Fitting a minibinder to a PIN-like domain from Stenotrophomonas

This site poses a problem of mixed chemistry: aromatic and aliphatic side chains lie exposed along its helices, with acids, bases and histidines close by. A binder has to cover the greasy parts without leaving polar groups stranded away from water. The target is a PIN-like domain-containing protein from Stenotrophomonas, and the binder is a 68-residue design with three helices.

Target sequence: MDMPLARNVVLIDYENVQPPSLKELAAPGFTVMVFVGASQARISMDVAEAIQALGSQGRYIRCHGSGPNALDFHIAFYIGELAAVDPKAYFHIISRDTGFDPLVAHLKSRGLQAGRCASVADLPMFRAARPKAAAAAAPAAKTVAPDARLMHLRDWLVRQDKARPGSTVALHNSISNLFQKTLAATEVNALVQQLQQNNWIVLDGNKVRYPLPA

Starting binder: QRVRTDEERQELIEELRRFLRENGIEDPEGAFKVLLKAYAKEPEGEELTPEERKVERLFDEFFKRLRQ

Folding the sequences together gives this model.
């Protein structure tokens, strides 16, 4: 039948932003398109591996045409066409070019969901989960409600993949550091218990196992 | 499969370029920048120039046909 777009459609302006990693986008609910200019000769190994790992969720779009506006033209066209297919999708432009901001505002005025971020790590769903030196960019992490703390932690664990804590000590330390050591030990323990209650982890003695599918 | 292929989208992009040229827009990709200027004026309610109005109308017309 119909094959709808994922909830989040990420459109990467590769001429402007060459992200070092797309690991955050390996979660369910992302469609990733990397827009590459006709003269672009190289894609980083890390990006190529990340797109390959995304399978049907990710692909490259070769932008035909010459000149500096061809890639922007393609991104805008893709959003216009895809919004007609699924107007409930959230469109994320990854570019440092603020020239996209009028397009974003226009899409919002038409009832669509859209945004622009300078990097994948700065996407709203990741910004609240990531500790950051810039206080204005990170105040949500300190004021996040308890249920949001659990979701923030889960999303962080998904992003770690092979780097996930393998012991209870490492897990506790990682949780404490994730929340900038603002949590009491009892709060860290409560988060671990909630991860276990949701079957996102299994505690086996001192070992932590992750049974969650990708 | 339900969603258009990238080749189909490239064909539509060329069709849009042709549509704009047929309507007097010599630089279709540059016209997108004019469109963005028109969009930037929307929140403030500024008057559009005749060029901005024409470009906005043509882009709206093309995408309206595409959605049908």

All structures and binding effects here are model predictions, not experimental findings. Substitutions are always in the binder. Each variant is built on and compared with the reference, the best design so far, which is initially the starting binder.

1. Q: Binder V3, in the opening loop, grazes target M3 and V85, while K37 in helix 2 has no lasting partner. Claim: V3P+K37R is predicted to bind better than the reference. Agree or disagree? A: Disagree; it is predicted to be about equal, and the reference stands. P3 only brushes target V85, R37 finds no partner, and binder Q10 leaves target H64. Both positions probably contribute too little for these changes to matter.

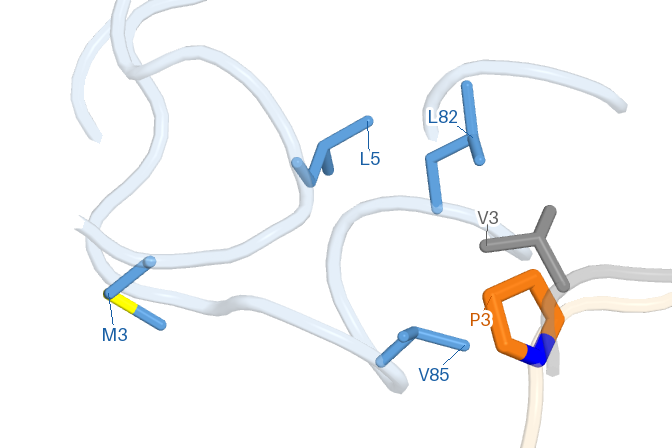
V3P near target M3 and V85, with the old side chain gray, the new one orange and target residues blue. Only one of the repeated predictions is pictured each time, with dashes for its possible hydrogen bonds; the text follows the consensus of the predictions, so the two can differ.

2. Q: Binder L12 in helix 1 rests on target F77, and E42 in helix 2 lies against target H106 and hydrogen-bonds to it. Does L12Y+E42Q favor or disfavor predicted binding? A: It disfavors predicted binding and is dropped. Y12 still meets F77, but binder L16 loses that ring, and Q42 hardly reaches H106. Crowding by the tyrosine or loss of the hydrogen bond could be responsible; this pair cannot separate them.

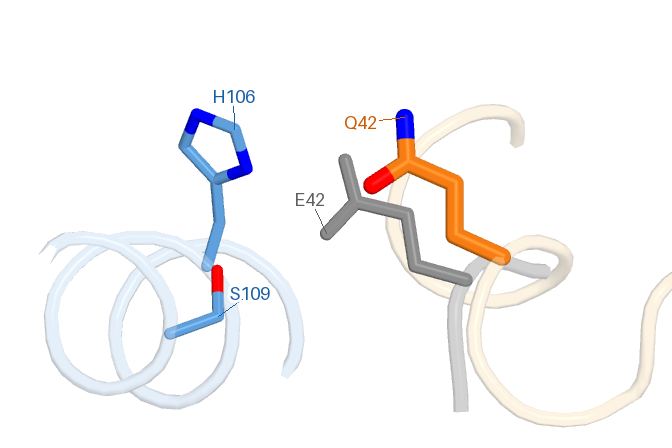
E42Q beside target H106 and S109.

3. Q: Binder D6 in helix 1 forms a salt bridge with target R59 and a hydrogen bond with Y78. Binder F32 in helix 2 touches target D72, F73 and A76. Does D6F+F32V leave the target bound more firmly in the model? A: Yes, more firmly in the model, and it becomes the reference. F6 spreads over target M33, R59, I61 and Y78, while V32 keeps D72 and F73. Binder I13 gains target Y78, and binder L20 gains target F73. The new ring may bury more nonpolar surface, and the smaller valine may let the helices settle, but neither can take sole credit.

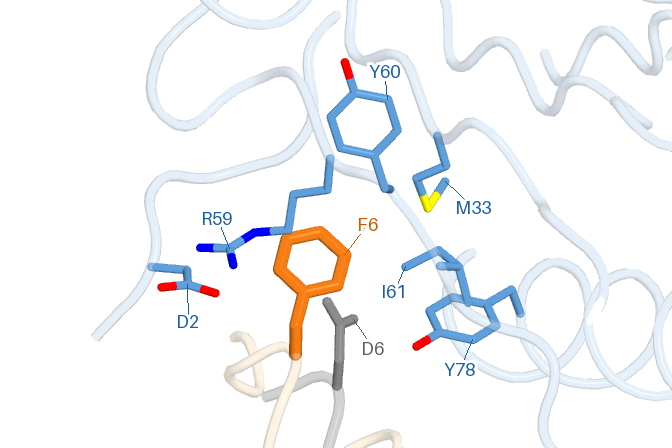
D6F among target M33, R59, I61 and Y78.

4. Q: Binder L16 in helix 1 sits against target F73. I need predicted binding at least as good as the reference's. Does L16M clear that bar? A: Yes, it is predicted to match the reference, which stays in place. M16 also touches F73, although binder F6 slips off target M33. Methionine is similar to leucine in size and greasiness, which probably lets it do the same job.

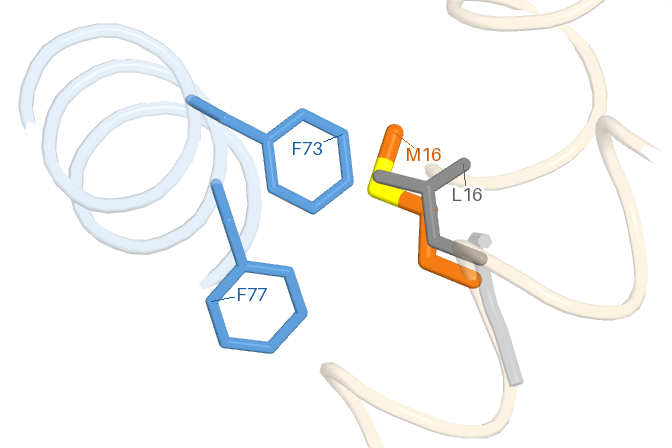
L16M next to target F73 and F77.

5. Q: In helix 2, binder V32 touches target D72 and F73, and Y39 lies over target P102, L103 and H106. Where does V32F+Y39F belong: predicted stronger binder, weaker binder or no change? A: Weaker binder, by a large predicted margin, so it is discarded. F32 regains target A76 and F39 keeps the tyrosine's partners, so the contacts do not explain the drop. Extra bulk at 32 or the missing hydroxyl at 39 might be the cost.

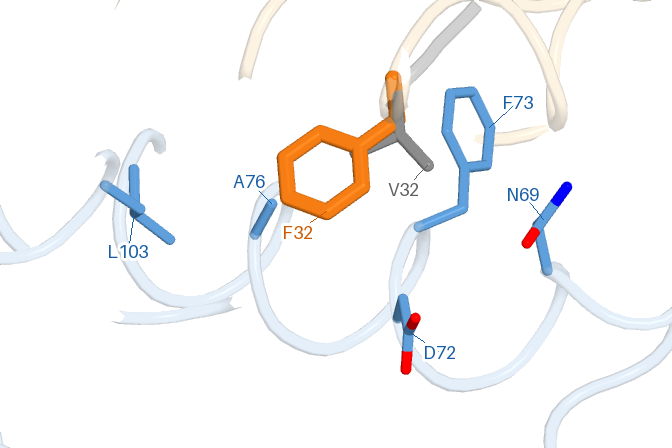
V32F among target D72, F73, A76 and L103.

6. Q: Binder V3 skims the target's first residues and V85, while V32 meets target D72 and F73. Claim: V3T+V32M is a better binder in the model. Agree or disagree? A: Disagree; it is predicted to bind worse and is set aside. T3 settles against target D2, and M32 adds target A76. A larger residue at 32 again accompanies a loss, hinting at limited room, though the threonine may share the blame.

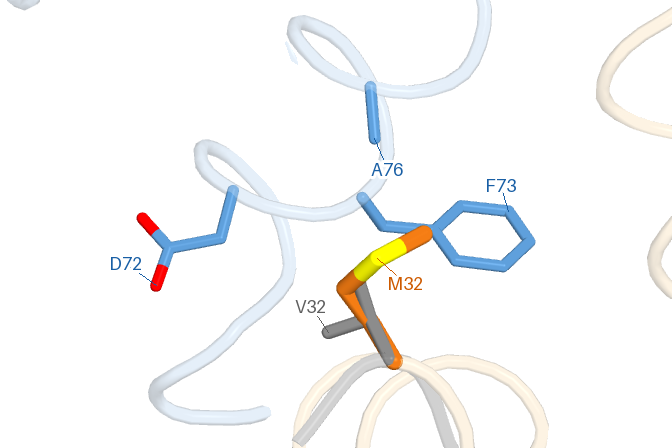
V32M near target D72, F73 and A76, with the old binder laid onto the new pose.

7. Q: Binder V32 contacts target D72 and F73, and Y39 covers target P102, L103 and H106. What does V32F+Y39M do to predicted binding? A: It strongly disfavors predicted binding and is not kept. The model finds no reliable placement for the binder, so new contacts cannot be read. Enlarging 32 while removing the ring at 39 may disturb the seating of helix 2 in two places.

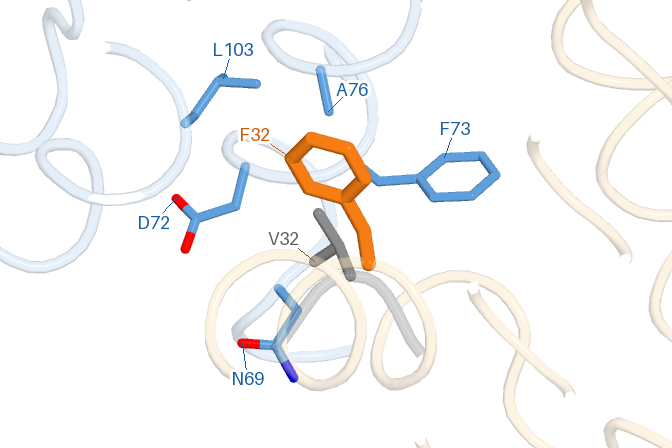
V32F near target D72, F73 and A76, with the variant laid onto the earlier design's pose.

8. Q: Binder T5, just before helix 1, has no persistent contact with the target. I'm curious: is T5K expected to hold the target more firmly? A: No, far less firmly in the prediction, and the reference remains. No trustworthy pose emerges, and the old contacts offer no explanation. Threonine often caps the start of a helix, so the effect could lie within the binder, but that is conjecture.

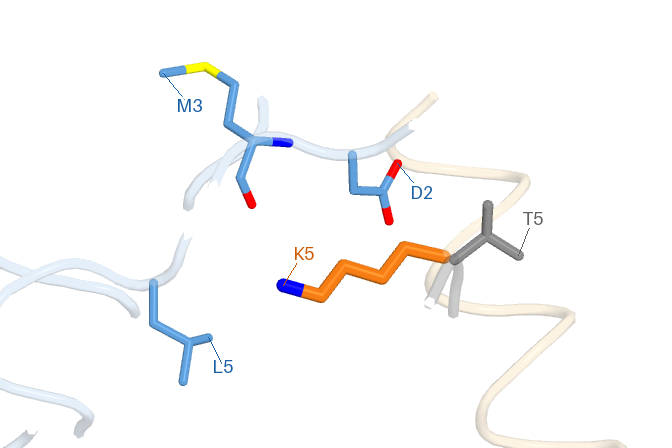
T5K near target D2, M3 and L5, with the variant laid onto the earlier design's pose.

9. Q: Binder L36 in helix 2 leans on target L103. Does L36F at least equal the reference in predicted binding? A: Yes, it is predicted to surpass it and becomes the new reference, carrying D6F+F32V along. F36 keeps L103 and also reaches target A76 and F100. This substitution stands alone, so the gain is its own. The ring probably fills a hydrophobic recess that leucine only partly occupies.

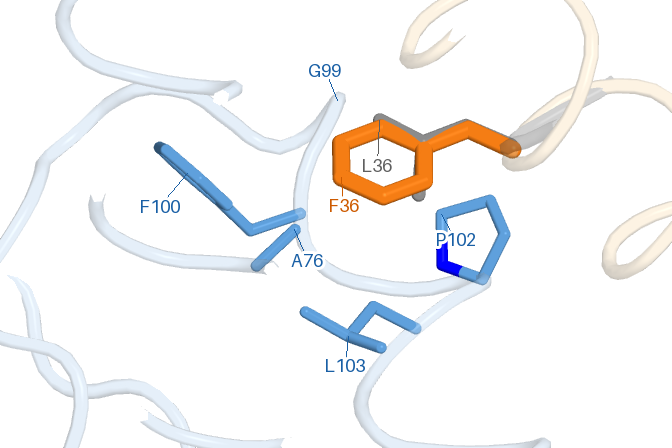
L36F among target A76, F100 and L103.

10. Q: Binder R2, in the opening loop, grazes target V85. Binder R17 in helix 1 hydrogen-bonds to the backbone of target H64 and lies against F73. Sort R2L+R17N by predicted binding: stronger, weaker or unchanged? A: Much weaker in the prediction, and it is abandoned. The binder's position becomes too uncertain to describe. R17 has more to lose, and asparagine is probably too short to replace it, but R2L cannot be cleared.

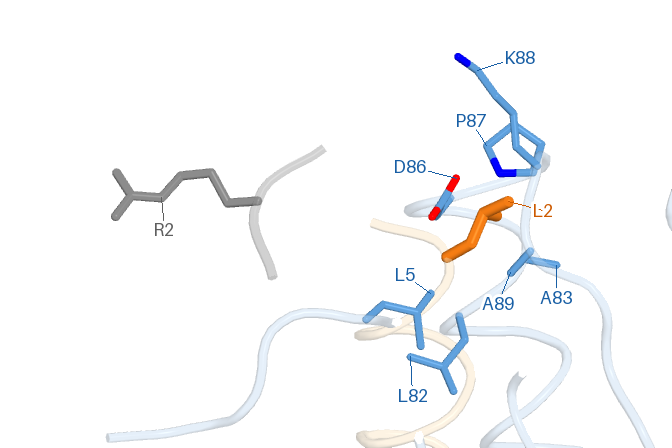
R2L near target L5, L82 and D86, with the variant laid onto the earlier design's pose.

11. Q: In helix 3, binder F63 covers target F77, G80 and E81, and R67 rests on target A84. Claim: F63V+R67N improves predicted binding. Agree or disagree? A: Disagree; it is predicted to bind worse and goes no further. V63 makes no lasting contact, and N67 scarcely reaches A84. Glycine and alanine leave a low patch on the target helix that probably takes large side chains to cover, and both replacements are smaller.

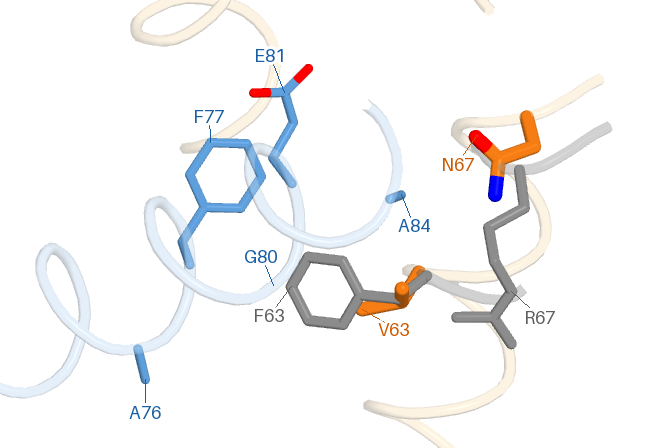
F63V and R67N facing target F77, G80, E81 and A84.

12. Q: Binder T5 now touches target D2, while K33 in helix 2 lies against target N69 and forms a salt bridge with D72. Does T5K+K33E favor or disfavor modelled binding? A: It disfavors modelled binding, and the reference holds. K5 still touches D2, but E33 loses the bridge and only brushes N69, which binder V32 now contacts. An acid facing D72 is a plausible cost, yet T5K is harmful alone in variant 8. Here it does at least permit a defined pose.

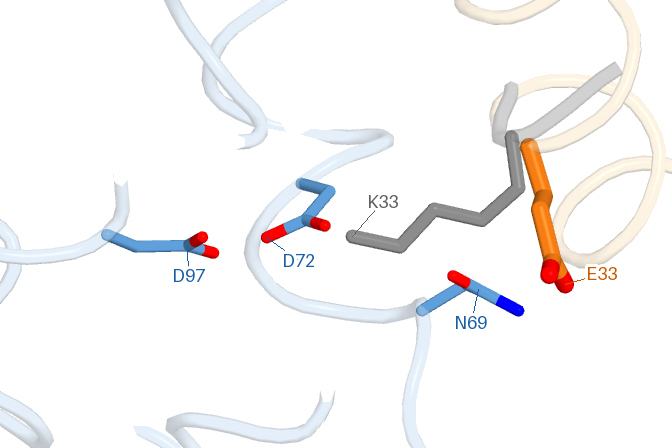
K33E near target N69, D72 and D97.

13. Q: Binder E42 lies against target H106 and hydrogen-bonds to it. Does E42M give a firmer predicted hold on the target? A: No, the predicted hold is about as firm, so E42 stays. M42 has no regular partner, suggesting that the hydrogen bond is worth little. That casts suspicion on L12Y in variant 2, although the reference and the replacement at 42 both differ there.

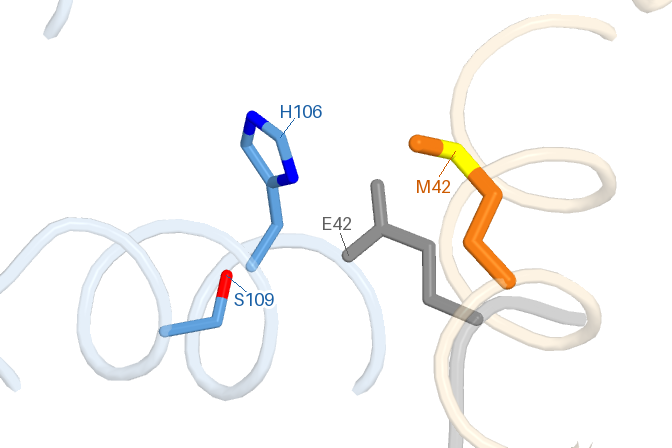
E42M beside target H106 and S109.

14. Q: Binder R9 in helix 1 lies along target Y78 and forms a salt bridge with E81. Binder K33 touches target N69 and pairs with D72. Does R9G+K33R meet the reference's standard of predicted binding? A: No, it is predicted to fall far short and is left behind. G9 only grazes target F77 and Y78, while R33 bridges to target D72 and D97. Binder F36, E42 and F63 each lose a contact. Glycine strips away packing and tends to destabilize helices, making it the likelier cause, though it is not tested alone.

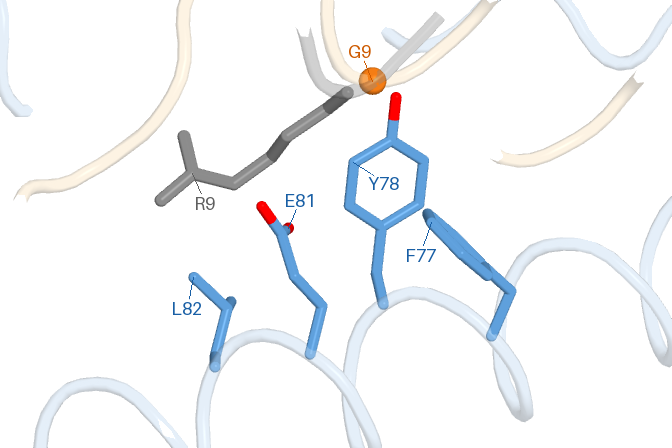
R9G opposite target F77, Y78 and E81.

15. Q: Binder R17 bonds to the backbone of target H64 and touches F73, while binder V32 meets target D72 and F73. Is R17S+V32W a predicted stronger binder, weaker binder or no change? A: A far weaker binder in the model, so it is not adopted. S17 loses the backbone bond and hardly touches F73. W32 extends to target A76, F100 and L103, and new hydrogen bonds appear elsewhere, but binder F6, L20 and K33 each lose a partner. Tryptophan may compete for the recess that binder F36 fills, and shortening 17 may also cost.

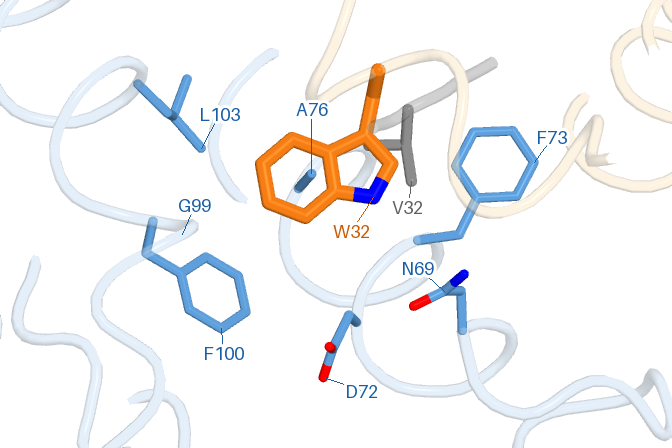
W32 from V32W among target F73, A76, F100 and L103.

16. Q: Binder R9 rests on target Y78 and pairs with the acid of E81. Claim: R9E is predicted to outperform the reference. Agree or disagree? A: Disagree; predicted binding is about equal, and R9 is retained. E9 sits near the like charge of E81, but forms a salt bridge with target R59 and a hydrogen bond with Y78. Binder F6 and I13 give up some packing. With both an acid and a base nearby, this position can apparently use either charge, so the lost bridge alone is unlikely to explain variant 14.

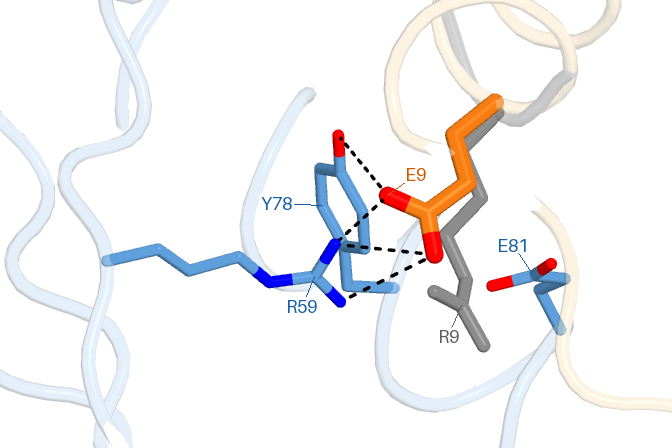
R9E among target R59, Y78 and E81, with the old binder laid onto the new pose.

17. Q: Binder Q1, at the tip of the opening loop, just brushes target V85. Does Q1L favor or disfavor predicted binding? A: It does neither in the model, and the reference is unchanged. L1 makes no consistent contact, so its hydrophobic side chain probably has nothing to bury against.

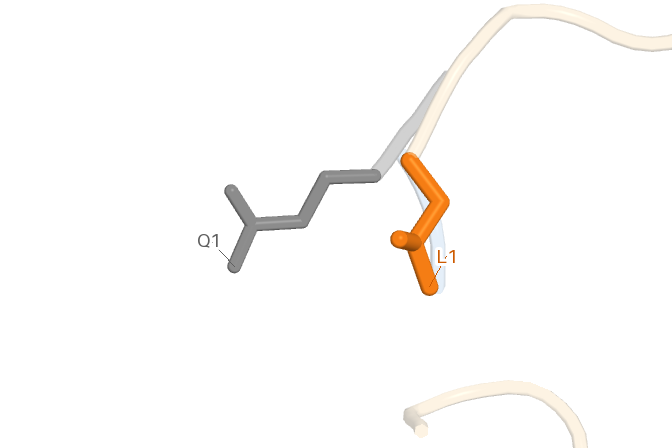
Q1L, with no target residue close enough to be drawn.

The best design overall is variant 9, carrying D6F+F32V+L36F. It is predicted to bind better than the start, and its interface is modelled with confidence.

Final binder: QRVRTFEERQELIEELRRFLRENGIEDPEGAVKVLFKAYAKEPEGEELTPEERKVERLFDEFFKRLRQ

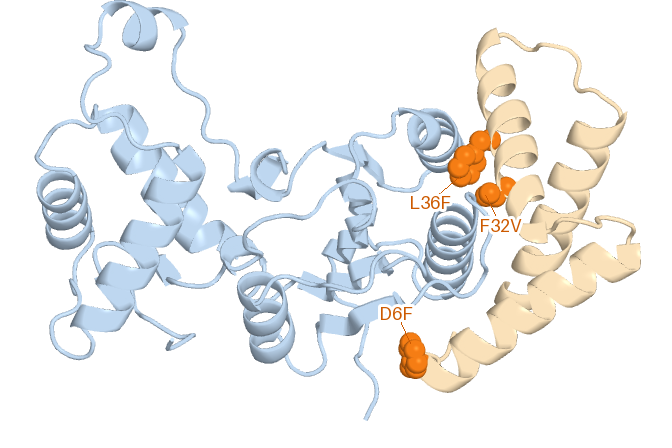
The final complex, with the target pale blue, the binder pale orange and side chains that differ from the start shown as orange spheres.

The predictions favor a broad hydrophobic face around target F73 and F77, supplied by binder L12, I13, L16, L20, F59 and F63, with methionine also tolerated at 16. The clearest single gain is phenylalanine at binder 36, against target A76, F100 and L103. Phenylalanine at 6, over target R59 and I61, and a small valine at 32 are favored as a pair.

Around this core, the predictions support keeping binder Y39 over target P102, L103 and H106, R17 reaching the backbone of target H64, K33 facing target D72, and large side chains at 63 and 67. That evidence all comes from paired substitutions. Binder position 9 accepts a long polar side chain of either charge, and positions 1 and 42 appear forgiving.

The modelled results argue against lysine at binder 5 and, less directly, against glycine at 9, tyrosine at 12, a short residue at 17, bulk at 32 and an acid at 33. Extra contacts are no guarantee: the predictions favor side chains that fill the available space while leaving their neighbors seated.